# Side-chain substitutions in a minibinder against a DUF6950 protein

The target is a DUF6950 family protein from Ancylobacter.

Target sequence: MLASYLRELARHPHVWGERDCILIVADWWRLNHGLDPAASWRGTYHDEEGCRARLAERGGLLRVVRSAMREAGARRTFEPILGDVGLARAGDVIVGAIALGGGRWIGKSPEGIARFRARHVIAWSLR

Starting binder sequence: RRRERSRFTFDVAGREIDVEVVQLPDGSLRAVVDLDGEQISASGESLYDVFRLIFRRVRARLR

Predicted complex (target, then binder):
Amino acid sequence: MLASYLRELARHPHVWGERDCILIVADWWRLNHGLDPAASWRGTYHDEEGCRARLAERGGLLRVVRSAMREAGARRTFEPILGDVGLARAGDVIVGAIALGGGRWIGKSPEGIARFRARHVIAWSLR
Amino acid sequence: RRRERSRFTFDVAGREIDVEVVQLPDGSLRAVVDLDGEQISASGESLYDVFRLIFRRVRARLR
Repeated sequence: MLASYLRELARHPHVWGERDCILIVADWWRLNHGLDPAASWRGTYHDEEGCRARLAERGGLLRVVRSAMREAGARRTFEPILGDVGLARAGDVIVGAIALGGGRWIGKSPEGIARFRARHVIAWSLR
Repeated sequence: RRRERSRFTFDVAGREIDVEVVQLPDGSLRAVVDLDGEQISASGESLYDVFRLIFRRVRARLR
């Protein structure tokens, strides 16, 4: 399931408020659990400035994502494995990402997907 | 911190491209790619911006 999800994701461009680094993680969660942790966020912003403003209004990316995942019933993990979800720190930037295991992550790029190594800020077990 | 740069791997036009990104003192980002011995770079205010710019330039070199 993850491989086919990533293949599809790699074929489509980044779209703020529809298919961005946070929402692709929420889509993956929804495909596996049937609940959308980002339901109230979809379509509420249309560019990076709008995304940043919405997050700032609610206390920042970390607070927003933690609250959404807690409401979705997600269990924290401290050693993410293949398919787990989280926020990864790439340098000084924090992004939503799907774990490949061993400190490797997948994120959304403008035209496809990106692979990178990073420590997670916070992560949740897919199951 | 532990790293001064981040490295991201992408597929662009069937090629695996490694992009290094560093945050500059003013808070902006600079992305750098070494494509067949030639250095390509771009600067922007976000990961999205620098990736979009770097991909455009990489694609132009591969056609």

All structures and binding effects described here are predicted, and none has been measured.

## Trial 1: F10→Y, E16→Q, R52→Y, R59→G

On the binder's first strand, F10 rests against target S109 and A114, while second-strand E16 forms a salt bridge with target R115. The binder's helix sets R52 against target P110 and pairs R59 with target E111.

The substitutions bring a large predicted loss, with no reliable bound structure. Removing the charges behind both salt bridges is a plausible cause.

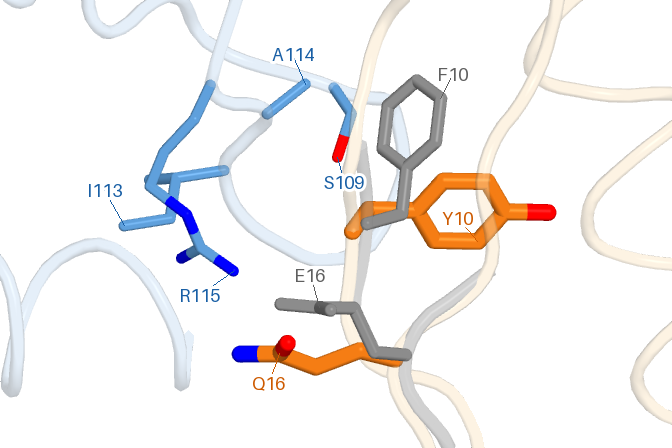
F10→Y and E16→Q near target S109, A114 and R115, with old side chains gray, new ones orange and target residues blue. These views use one predicted model apiece and draw its polar contacts as dashes; the text goes by what most predictions agree on, which may be fewer bonds.

## Trial 2: F8→W, F10→Y, E16→W, L47→M

Binder F8, on the first strand, contacts target A90 and F116, and helical L47 meets target V93. F10 and E16 keep their starting partners.

A predicted loss follows, and the binder's placement is uncertain. Larger rings may crowd the interface, and tryptophan cannot replace the charge facing R115.

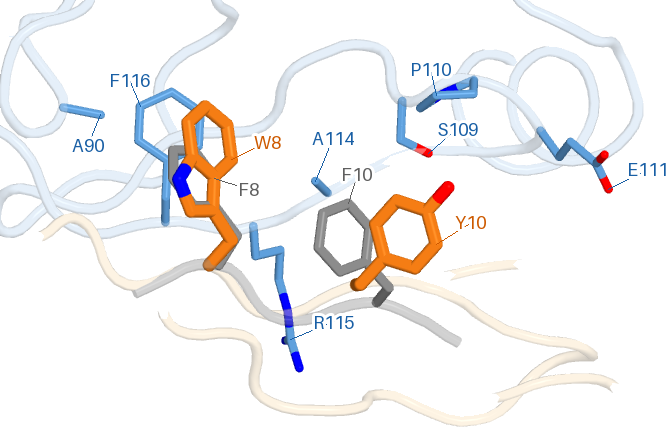
F8→W and F10→Y near target A90, S109, A114 and F116.

## Trial 3: R7→W, L47→F, Y48→L

Binder R7 only grazes target residues 115–117. In the helix, L47 contacts target V93, and Y48 lies against target H14, W16 and P110.

The result is a predicted loss without a dependable pose. Leucine may be a poor replacement for a flat ring among these cyclic side chains.

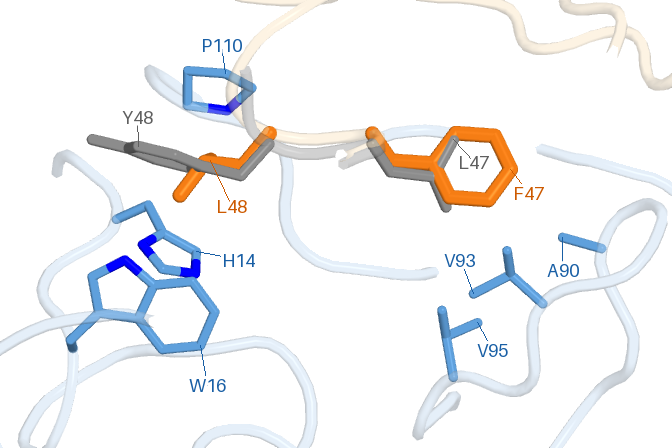
Y48→L and L47→F near target H14, W16, V93 and P110.

## Trial 4: F8→V, E16→D, L47→I, R52→E

These binder positions face target A90 and F116, R115, V93 and P110, respectively.

The predicted loss is large, and no trustworthy complex emerges. Valine may underfill the space at position 8, while glutamate at 52 could be repelled by target E111.

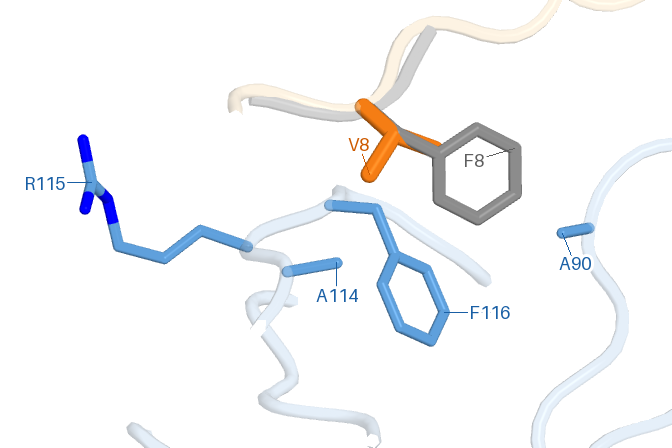
F8→V near target A90 and F116, with the variant laid onto the earlier design's pose.

## Trial 5: D11→W, Y48→L, F51→E, F55→T

Binder D11 has no stable partner. The helical rings Y48, F51 and F55 all touch target P110, with F55 also reaching S109 and E111.

This variant suffers a large predicted loss and cannot be placed reliably. Stripping the rings and putting a charge against proline probably disrupts nonpolar packing.

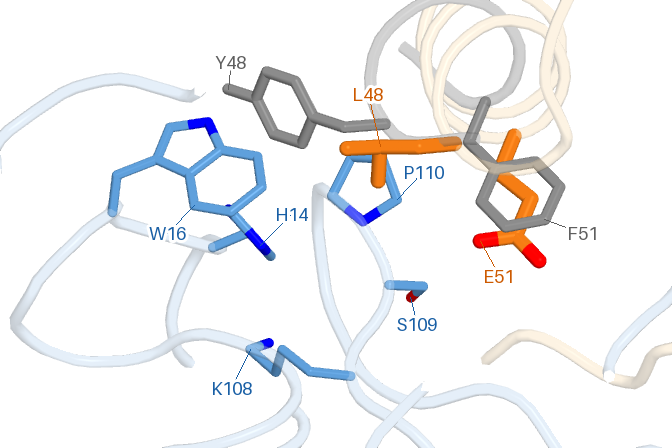
Y48→L and F51→E near target H14, W16 and P110.

## Trial 6: R2→P, T9→I, R52→L

Binder R2 sits in a loop without lasting contacts. T9 lies against target R115 and shares a backbone hydrogen bond with it, and R52 touches target P110.

Predicted binding is essentially unchanged, so the starting design remains the current lead. I9 and L52 preserve their predecessors' contacts, although binder F55 leaves target S109. A backbone bond needs no particular side chain, which may explain the tolerance at position 9.

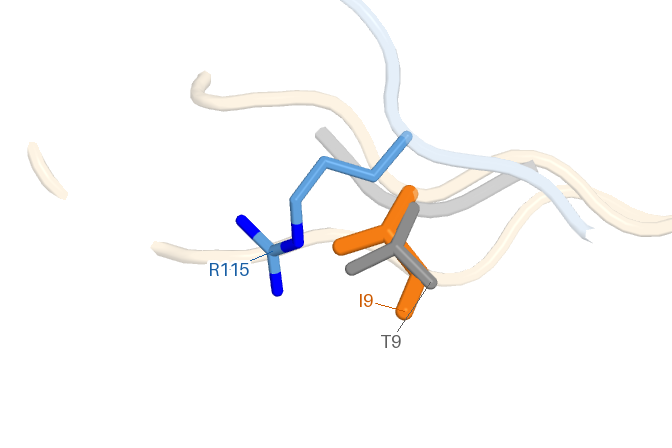
T9→I beside target R115.

## Trial 7: R2→A, R3→F, F8→H, R59→Q

Neither binder R2 nor R3 steadily engages the target. F8 contacts target A90 and F116, and R59 pairs with target E111.

A large predicted loss leaves the pose unresolved. Polar histidine may suit that hydrophobic patch poorly, and glutamine cannot form the salt bridge.

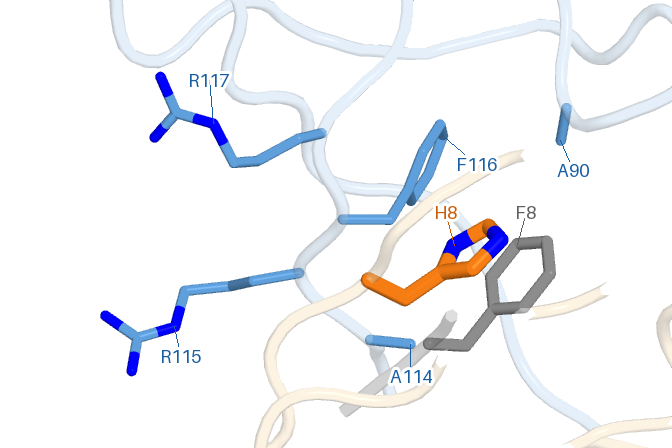
F8→H near target A90 and F116.

## Trial 8: Q23→R, Y48→H, F55→H

Second-strand Q23 of the binder touches target D92. Y48 meets target H14, W16 and P110, and F55 spans target S109, P110 and E111.

Together they give a large predicted gain, and this variant becomes the current lead. R23 adds a salt bridge to D92, H48 retains H14 and W16, and H55 retains P110 and E111. Binder S6 loses its hydrogen bond to the backbone of target G91, and R59 loses its salt bridge. The new charge pair and smaller, polar rings may outweigh these costs, but their contributions cannot be separated.

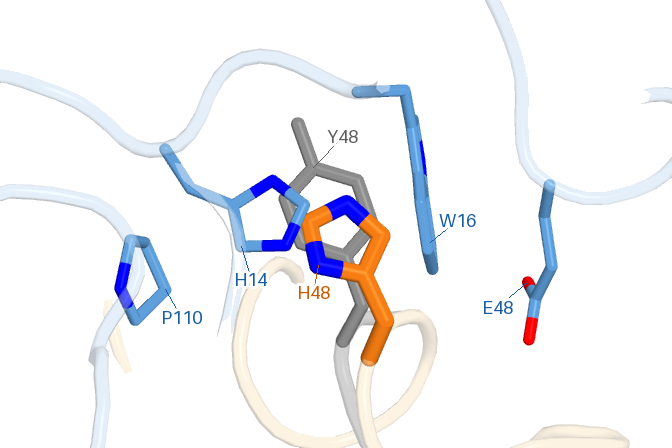
Y48→H near target H14, W16, E48 and P110.

## Trial 9: F8→H, R23→N, R52→N

In the current lead, F8 faces target A90 and F116, R23 pairs with target D92, and R52 only brushes target P110.

The outcome is a large predicted loss, with no credible docking arrangement. Giving up the D92 charge pair and again making position 8 polar are both likely contributors.

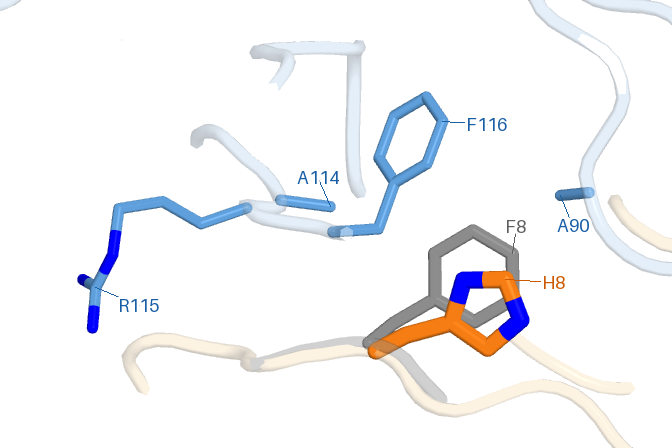
F8→H near target A90 and F116, with the variant laid onto the earlier design's pose.

## Trial 10: S6→V, T9→I, F51→L

Binder S6, on the first strand, touches target A90. T9 holds the backbone bond to target R115, and F51 rests on target P110.

A predicted gain makes this the current lead. V6 reaches target A90, G91 and F116, while I9 and L51 keep the existing contacts. Binder F8 adds target A114, and F10 leaves target S109. Valine's fuller nonpolar packing is a reasonable explanation, though it is not tested alone.

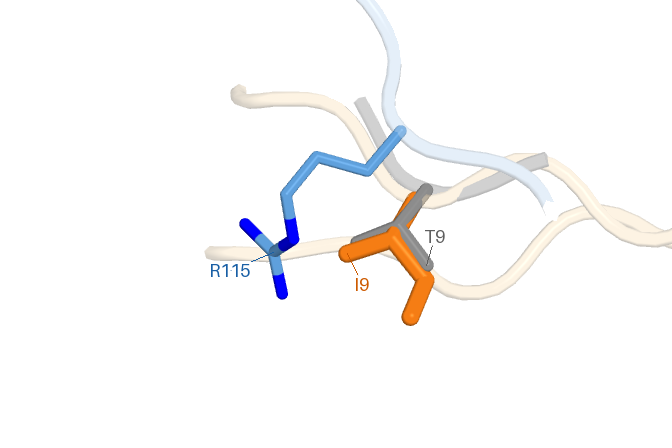
T9→I beside target R115.

## Trial 11: R5→P, I9→T, F10→L, R52→L

Binder R5 skims target G91, I9 lies along target R115, F10 contacts target A114, and R52 meets target P110.

The prediction is effectively level, and the current lead stays. P5 makes no steady contact, while T9 and L10 keep the same partners. L52 additionally reaches target E111, which also forms a salt bridge with binder R56. These additions may be too minor to matter, or offset elsewhere.

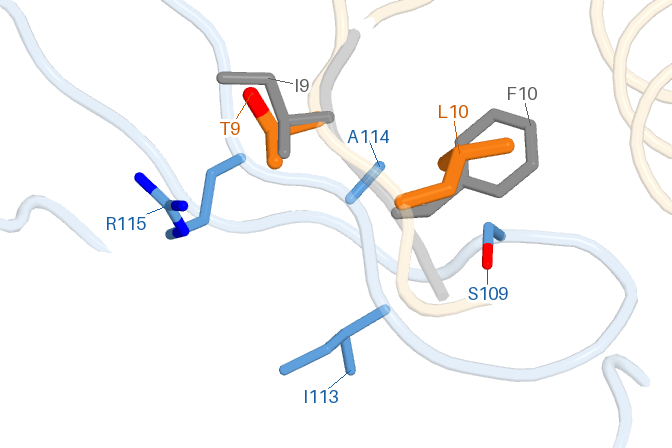
I9→T and F10→L near target A114 and R115.

## Trial 12: V6→A, R7→E, E16→P

Binder V6 covers target A90, G91 and F116, R7 has only glancing contacts, and E16 pairs with target R115.

The combination yields a predicted loss. A6 reaches only A90, E7 remains peripheral, and P16 loses the salt bridge. Reduced packing and the missing charge probably contribute, and proline may also distort the strand.

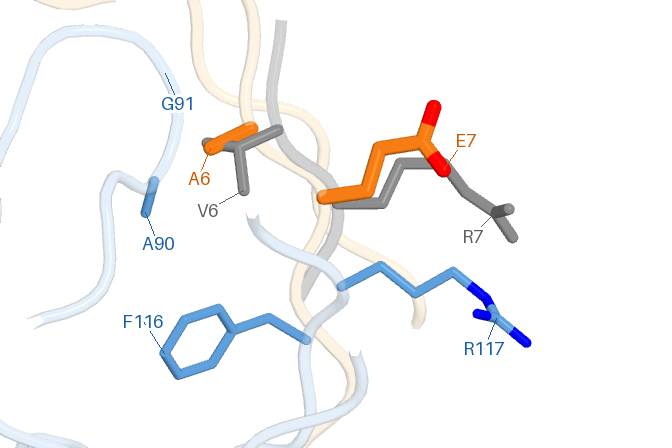
V6→A and R7→E near target A90, G91, F116 and R117.

## Trial 13: V6→F, I9→V, R57→K

Binder V6 sits against target A90, G91 and F116, and I9 against target R115. Helical R57 has no regular partner.

This set produces a predicted loss. F6 extends its contacts to target R117 and A118, while V9 and K57 change none. Binder R23 stops packing against target D92. The bulky ring might shift the binder, but the contacts do not clearly explain the result.

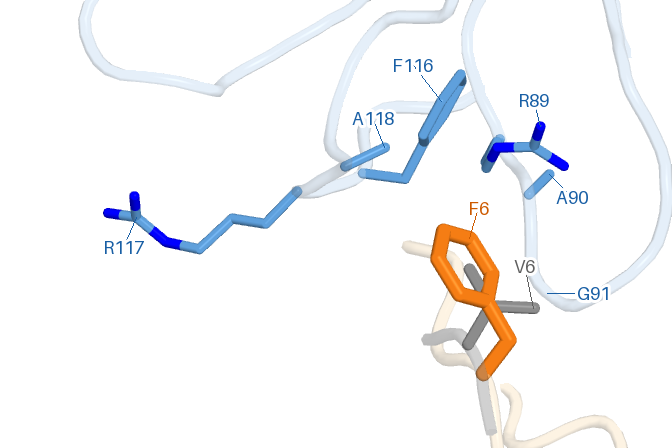
V6→F near target A90, G91, F116, R117 and A118.

## Trial 14: F8→Y, H48→D, L51→H

Binder F8 contacts target A90, A114 and F116. H48 meets target H14, W16 and P110, and L51 also touches P110.

Here the prediction is a large loss. Y8 retains only F116, and binder V6 leaves target G91. D48 hydrogen-bonds to W16 but sits near the like-charged target E48, while H51 stays on P110. Repulsion and poorer strand packing seem to outweigh new contacts, including a hydrogen bond from binder R52 to target H14.

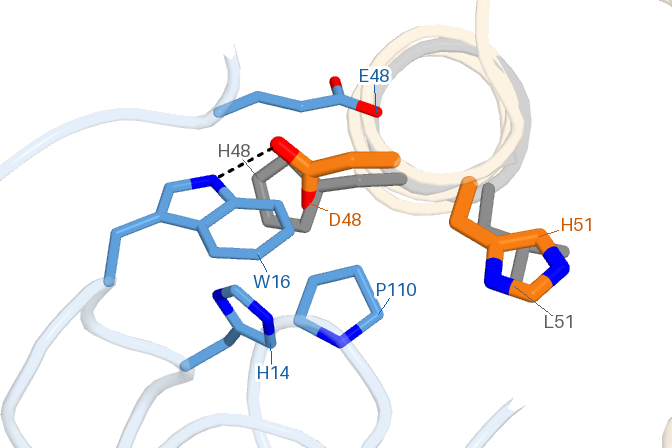
H48→D and L51→H near target H14, W16, E48 and P110.

## Trial 15: E4→K, F10→L, A13→L, R52→L

In the binder's loops, E4 touches target G91 and A13 has no steady contact. F10 meets target A114, and R52 meets target P110.

The variant becomes the current lead with a predicted gain. K4 contacts target D92, L10 keeps A114, and L13 stays unengaged. L52 adds target E111, which now forms salt bridges with binder R56 and R59. Since L10 and L52 also appeared in the neutral trial 11, the charge reversal near acidic D92 is an attractive explanation, although other differences prevent a firm assignment.

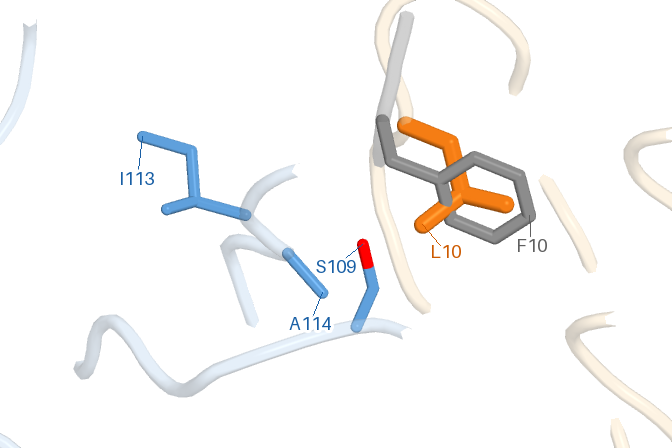
F10→L near target S109, I113 and A114.

## Trial 16: K4→M, V6→I, I9→V, L52→K

Binder K4 touches target D92, V6 meets target A90 and G91, I9 adjoins target R115, and L52 spans target P110 and E111.

No appreciable change is predicted, and the current lead stands. M4 adds target G91, I6 adds target F116, V9 keeps the backbone bond, and K52 retains only P110. Binder S46 and H48 lose hydrogen bonds to target E48 and H14, respectively, and L47 leaves target V93. Extra packing may balance these losses, and a positive charge at position 4 appears dispensable.

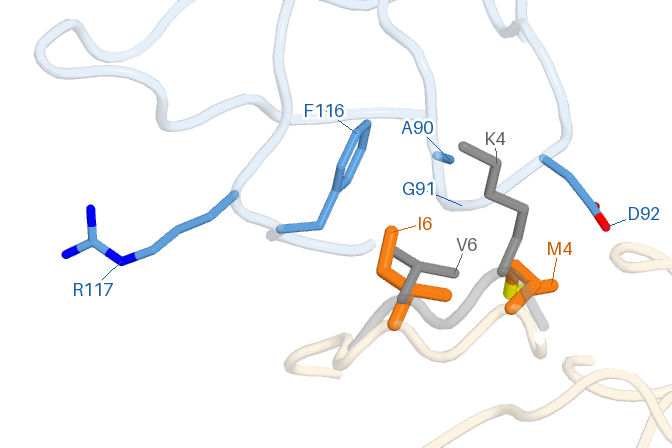
V6→I and K4→M near target A90, G91, D92 and F116.

## Trial 17: V6→F, H48→S, H55→N

Binder V6 contacts target A90 and G91. H48 hydrogen-bonds to target H14 and lies against W16 and P110, while H55 touches target E111.

A large predicted loss results. F6 keeps only G91, and S48 and N55 scarcely reach the target. Binder F8, S46 and L47 also lose contacts with target A114, E48 and V93, respectively. Removing both rings probably loosens the helix's fit, and phenylalanine may again be oversized at position 6.

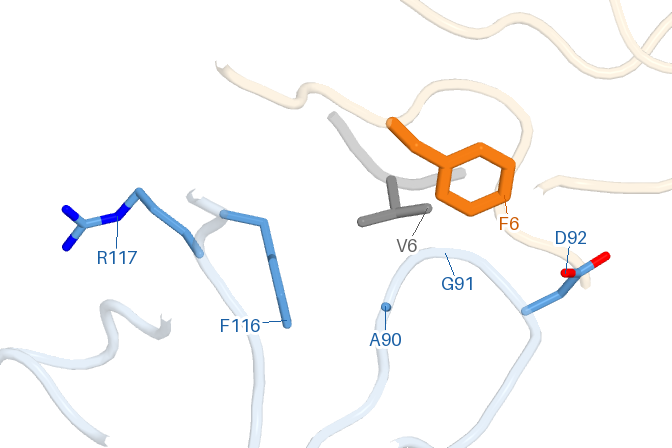
V6→F near target A90, G91 and F116.

## What the predictions favor

The best design comes from trial 15 and carries the substitutions of trials 8, 10 and 15. Its interface is confidently modelled, with a large predicted gain over the start.

Final binder sequence: RRRKRVRFILDVLGREIDVEVVRLPDGSLRAVVDLDGEQISASGESLHDVLLLIHRRVRARLR

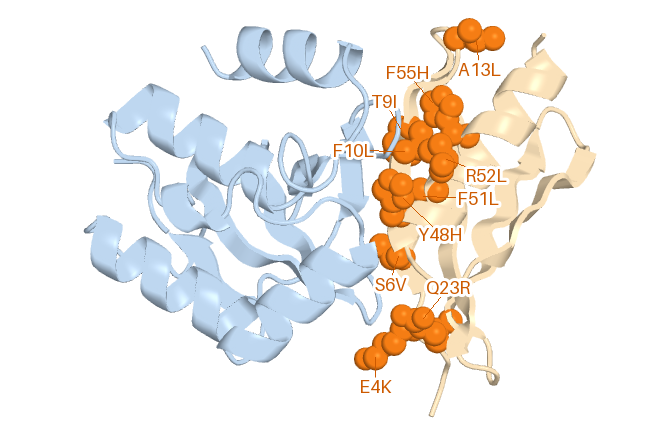
The final complex, with the target pale blue, the binder pale orange and side chains that differ from the start as orange spheres.

Because substitutions always came in groups, each preference is an inference. Along the binder's first strand, the predictions favor valine or isoleucine at 6 and phenylalanine at 8, covering target A90, G91, A114 and F116. Position 9 supplies a backbone bond to target R115 and accepts threonine, isoleucine or valine. Leucine or phenylalanine suits position 10, against A114.

On the helix, they favor leucine at 47 against target V93 and at 51 against P110, with leucine also fitting at 52. Compact, polar histidine rings suit position 48, beside target H14 and W16, and position 55, beside E111.

Complementary charges surround this packing: binder E16 pairs with target R115, R23 with D92, and R56 and R59 with E111.

The changes to avoid are those that accompany predicted losses: replacing F8, E16 or L47, placing alanine or phenylalanine at 6, removing the rings at 48 and 55, making 51 polar, and adding acidic side chains to the helix near target E48 or E111.